The target is an RNase A-like domain-containing protein from Yersinia pseudotuberculosis.

Target sequence: MKPGGHTIDKHVSKSPEDLIKRFASSPNMKVSTSFTNLRLAEESISDALRYNTEWIKVWAASSTRTASPFVINHSMGRVIGYGVRRGEQAVTKLTKFRVVIRFEAFHGKPYYILTAYPTF

Starting minibinder sequence: VEIEEVKVDGDEYFPIYSDGNIVAFIRVRPDTVTLSFNPSVRSPEEIAFILLIAYLFLREFRR

All structures and binding outcomes here are computed predictions, not measurements.

## Design 1: R42->Q

R42->Q is predicted to be harmless but no improvement, so the starting design remains the incumbent. In a binder loop, R42 lies near the target's similarly charged R98, while glutamine makes no lasting contact. Any repulsion there apparently costs little.

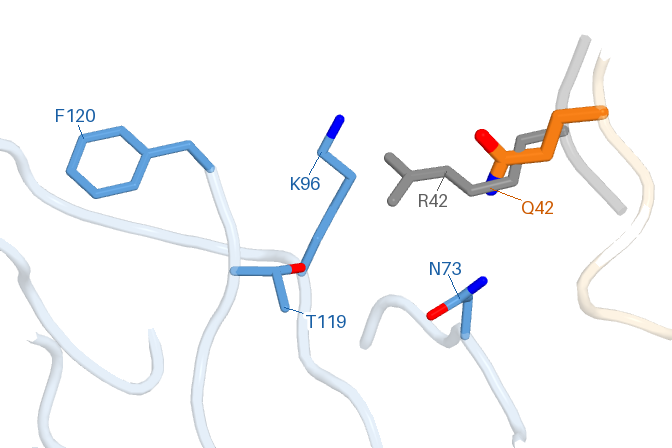
R42->Q near target N73, K96, T119 and F120, with the old side chain gray, the new one orange and target residues blue. Here and below, any dashes link polar atoms that lie close in one sampled model; some don't hold up in repeat predictions, and the text doesn't count them.

## Design 2: N21->H + I22->E

N21->H + I22->E ranks worse than the incumbent. On binder strand 3, N21 only grazes target S68, but I22 rests against target W55 and W59. The variant cannot be placed reliably. A charge facing the tryptophans is a plausible cause, though N21->H may contribute.

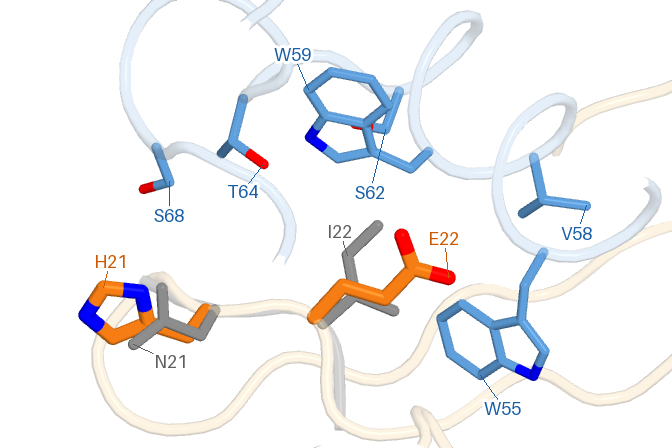
N21->H + I22->E laid onto the earlier design's pose, near target W55, W59 and S68.

## Design 3: R27->E

R27->E is expected to hurt. The arginine, on strand 3, forms a salt bridge with E54 in the target's helix, and with glutamate no dependable binding arrangement emerges. Reversing the charge probably turns attraction into repulsion.

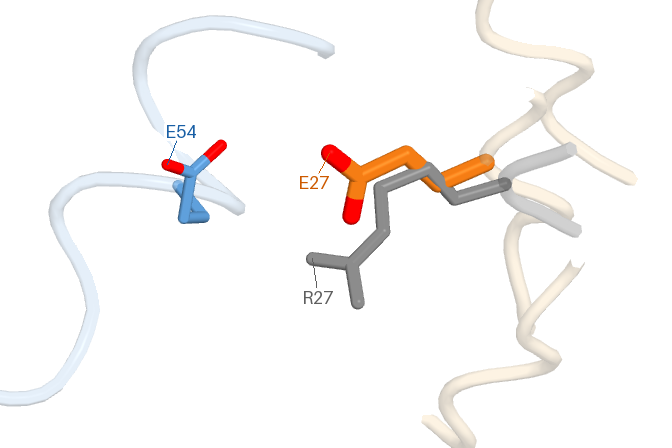
R27->E beside target E54.

## Design 4: F25->R

The predicted effect of F25->R is negative. From strand 3, F25 lies against target E54, W55 and V58, whereas the arginine variant's placement is uncertain. A flexible, charged side chain seems a poor substitute for a ring on this largely nonpolar patch, even with an acid nearby.

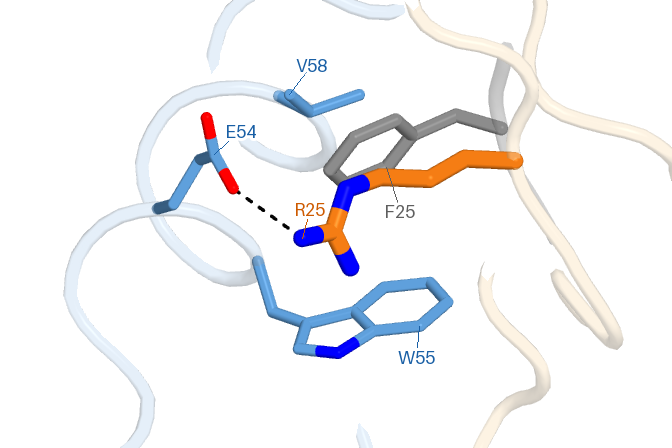
F25->R with target E54, W55 and V58.

## Design 5: R27->P + S36->D

R27->P + S36->D scores level with the incumbent and is not kept. Proline gives up the salt bridge to target E54. On strand 4, position 36 trades a hydrogen bond to target W55 for a negative charge near that same E54, and binder V8 leaves target V58.

New contacts may compensate: binder R29 takes over the salt bridge, and binder S40 forms a backbone-to-backbone hydrogen bond with target V71. R27 therefore appears replaceable in this setting.

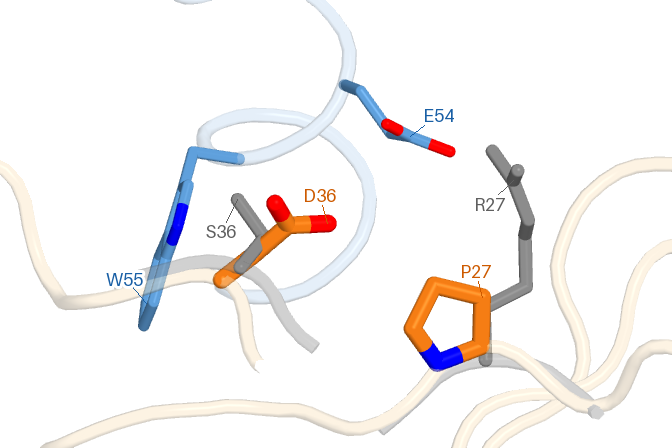
R27->P + S36->D near target E54 and W55.

## Design 6: Y17->I

Y17->I scores far above the incumbent and takes its place. Both side chains contact target T64 from strand 2. Elsewhere, binder P15 now meets target V58, while binder F37 loses its backbone hydrogen bond to target W55, and binder P39 leaves target W55 and F70. The smaller, branched residue may let strand 2 settle closer, but the contacts alone do not explain so large a gain.

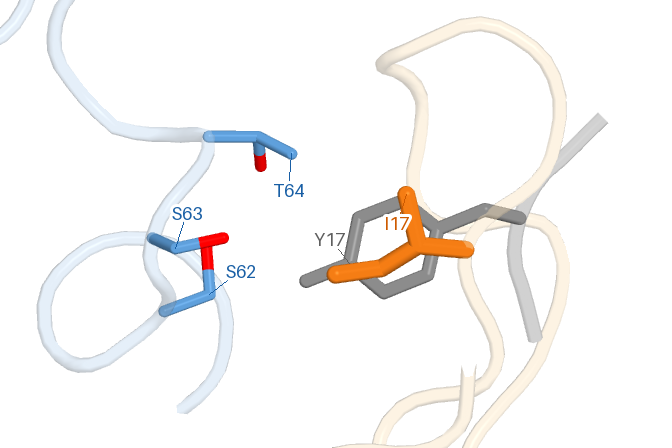
Y17->I beside target S62, S63 and T64.

## Design 7: E4->D + S40->D

E4->D + S40->D is predicted to be helpful, and both loop substitutions join I17 in the incumbent. The shorter D4 loses glutamate's packing against target S63 but still hydrogen-bonds to its side chain and backbone. D40 gains a hydrogen bond to target N73, where the outgoing serine has no stable partner.

Target T64 also gains a backbone hydrogen bond from binder G20 and packing from binder I22, while binder S36 loses its bond to target W55. Aspartate suits such hydrogen-bond donors, but neither substitution can be credited alone.

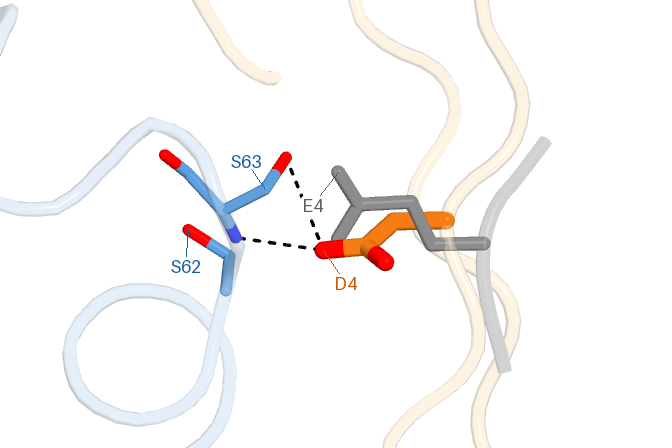
E4->D near target S62 and S63.

## Design 8: D4->S + D40->S

D4->S + D40->S scores below the incumbent. The loops lose their hydrogen bonds to target S63 and N73, and neither serine finds a lasting replacement. Serine may lack the reach or acceptor strength of a carboxylate, though the cost cannot be divided between the sites.

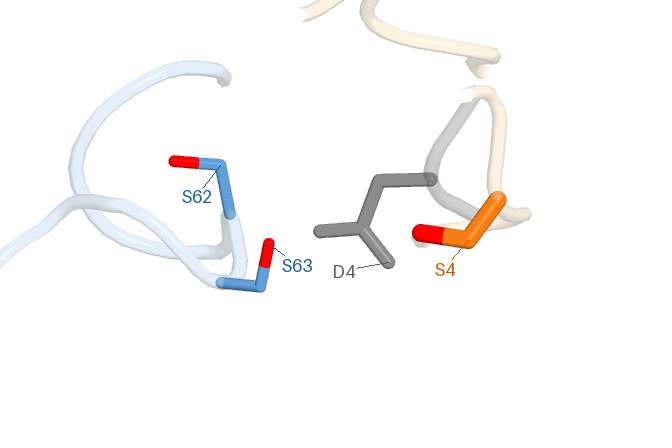
D4->S near target S62 and S63.

## Design 9: G20->N

The predicted effect of G20->N is neutral, and glycine stays. This loop position hydrogen-bonds through its backbone to target T64 and S68 with either residue. Asparagine adds packing against target A67 to no evident benefit, suggesting that the backbone does the useful work.

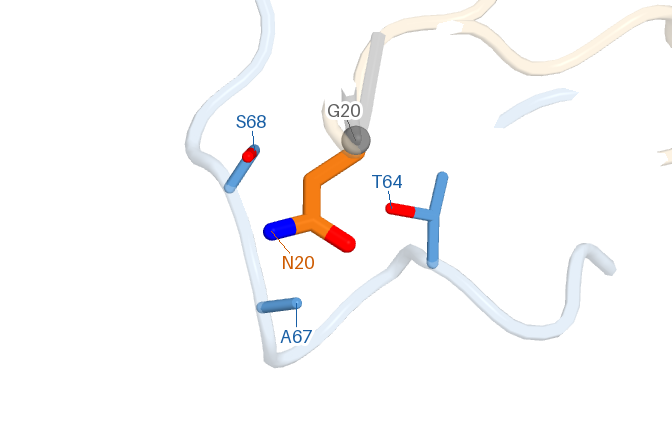
G20->N with target T64, A67 and S68.

## Design 10: D4->E + N38->F

D4->E + N38->F is predicted to be harmful. E4 keeps the hydrogen bonds to target S63 and adds packing there. In another loop, F38 retains asparagine's contact with target W55 and also reaches target F70. However, binder G20 and I22 both lose their hold on target T64, which may outweigh the extra packing.

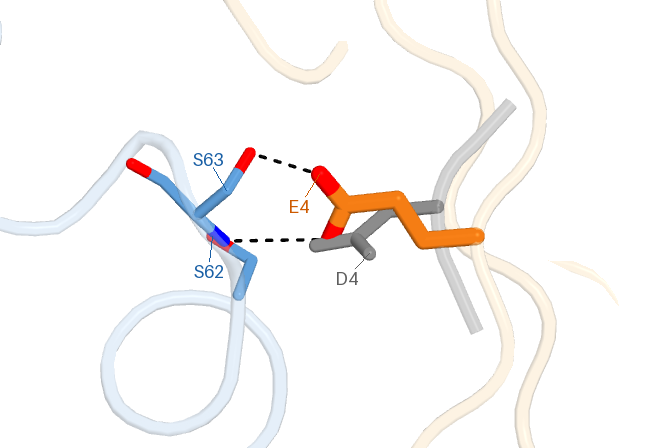
D4->E beside target S62 and S63.

## Design 11: I3->V

I3->V ranks alongside the incumbent and is not adopted. Neither residue engages the target consistently from this loop, which probably explains why trimming the side chain makes no difference.

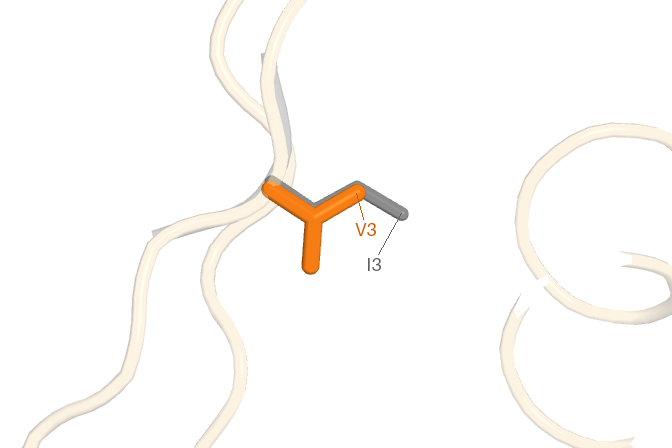
I3->V, with no target residue close enough to draw.

## Design 12: D9->Q + F25->Y

Together, D9->Q + F25->Y are expected to hurt. The salt bridge from binder loop residue D9 to target K57 dwindles to a glancing contact. Y25 preserves phenylalanine's packing and adds a hydrogen bond to target E54, while binder V8 comes away from target V58. The lost charge pair is a reasonable suspect, but the added hydroxyl could also disturb the fit.

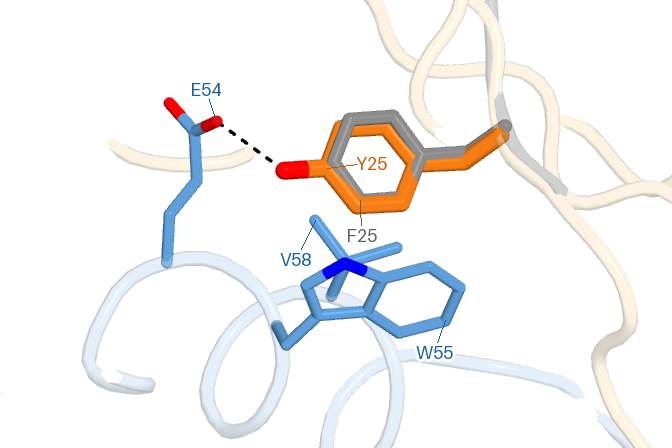
F25->Y with target E54, W55 and V58.

## Design 13: D4->E + F25->M

With D4->E + F25->M, the design ranks worse. E4 maintains the bonds to target S63 and packs against target S62 and S63, while methionine touches the same target residues as phenylalanine. No lost contact accounts for the result. A flat ring may fit better at 25, or a shorter acid at 4, or both.

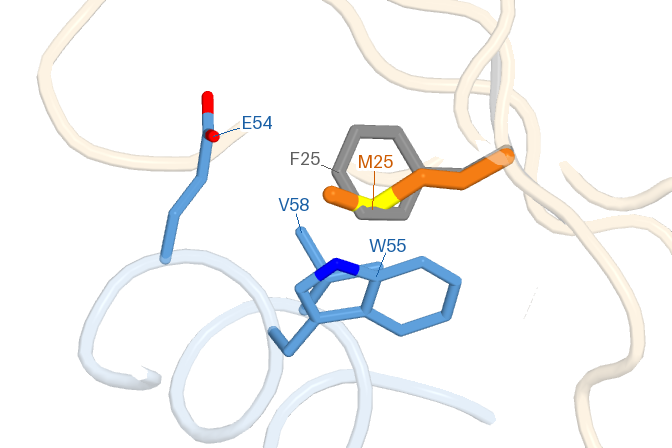
F25->M with target E54, W55 and V58.

## Design 14: V6->S

V6->S is expected to hurt greatly. On strand 1, serine still touches target A61, as valine does, and even hydrogen-bonds to its backbone, but binder V8 loses contact with target V58. Valine's nonpolar bulk probably seats this strand against the helix in a way that the new bond cannot replace.

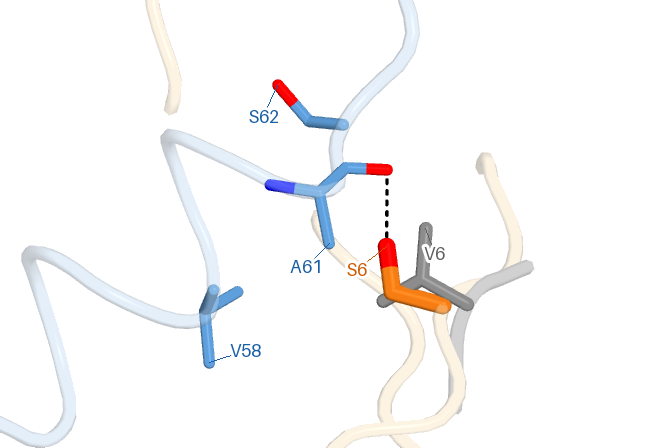
V6->S near target V58, A61 and S62.

## Design 15: I22->V

I22->V is predicted to be harmless, without displacing the incumbent. Valine stays against target W55 and W59 but no longer reaches target T64. Meanwhile, binder D9 gains packing with target K57, and binder P15 with target S62. A smaller hydrophobic residue seems sufficient to cover the tryptophans.

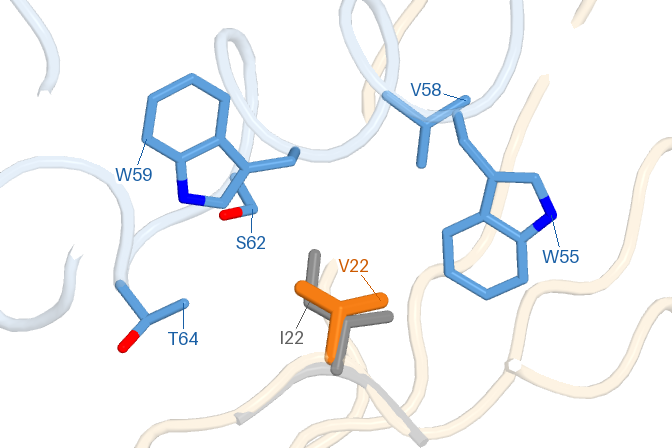
I22->V with target W55, W59 and T64.

## Design 16: F37->N + D40->R

For F37->N + D40->R, the predicted effect is negative. Position 37, on strand 4, only brushes target W55 with either residue. R40 lies against target V71 and gives up aspartate's hydrogen bond to target N73. New hydrogen bonds from binder N21 to target S68 and binder S36 to target W55 do not rescue the design. Losing the acid may matter, as may any role F37 has in the binder's own fold.

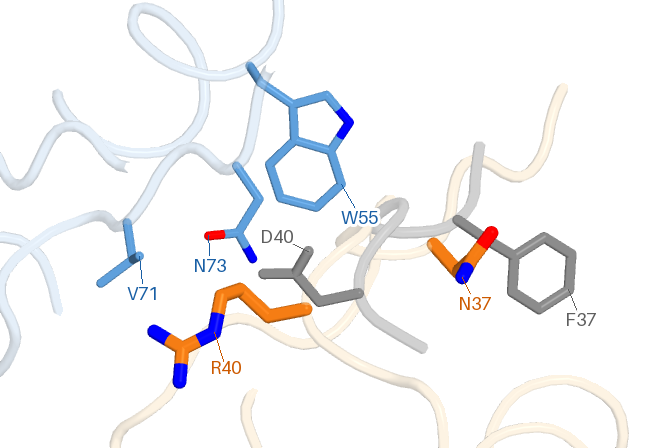
F37->N + D40->R near target W55, V71 and N73.

## Design 17: P15->K + G20->A

P15->K + G20->A scores far below the incumbent. Lysine keeps proline's contact with target V58 from strand 2, but A20 loses the backbone bonds to target T64 and S68. Farther away, binder D4 lets go of target S63, and binder V6 of target A61. Binder S36 and F37 instead hydrogen-bond to target W55, and binder P39 meets target N52. This pattern suggests a shift of the whole binder, which either substitution could cause.

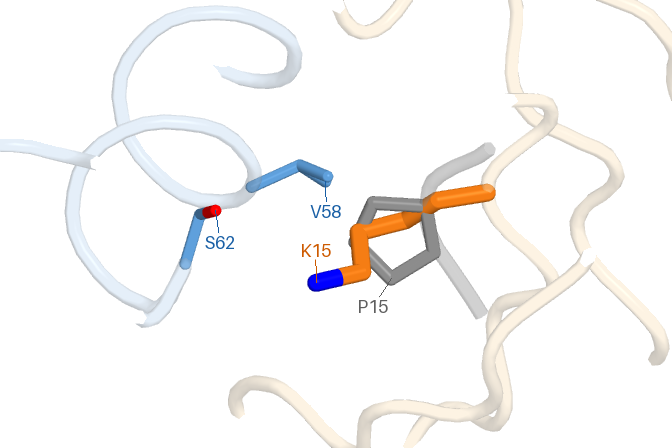
P15->K beside target V58 and S62.

## The final design

The best design is design 7, which carries E4->D + Y17->I + S40->D. It ranks far better than the start, and its interface is predicted with confidence.

Final sequence: VEIDEVKVDGDEYFPIISDGNIVAFIRVRPDTVTLSFNPDVRSPEEIAFILLIAYLFLREFRR

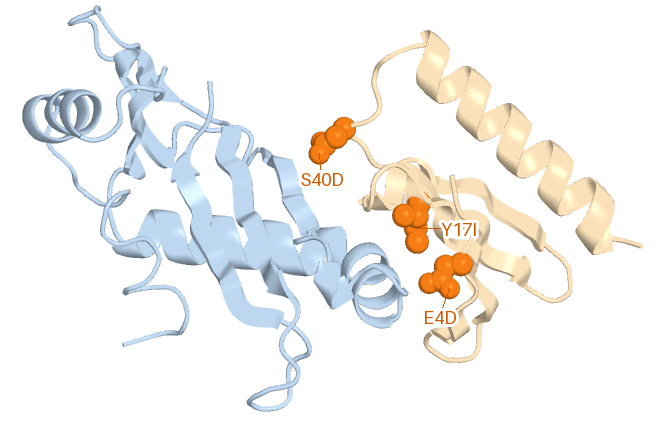
The final complex, with the target pale blue, the binder pale orange and the side chains from E4->D + Y17->I + S40->D as orange spheres.

## What this target wants

The predictions favor nonpolar cover over the target's W55, V58, W59 and A61, supplied by binder V6, V8, Y13, P15, I22 and F25. The clearest preferences are isoleucine over tyrosine at binder position 17, facing target T64, and valine over serine at 6. Position 22 accepts isoleucine or valine. Phenylalanine is the safest choice at 25, although tyrosine and methionine appear only in paired substitutions.

Around this patch, the favored binder has aspartates at 4 and 40 for target S63 and N73, an acid at 9 for target K57, and an arginine near target E54. Its backbone at 20, with glycine or asparagine, bonds to target T64 and S68. Support for the acids comes only from paired substitutions.

The predictions argue against a small polar residue at 6, arginine at 25, glutamate at 27 and, less certainly, a charge at 22. They also give little reason to pursue an extra hydrogen bond or aromatic contact when it loosens the existing fit against target V58 or T64.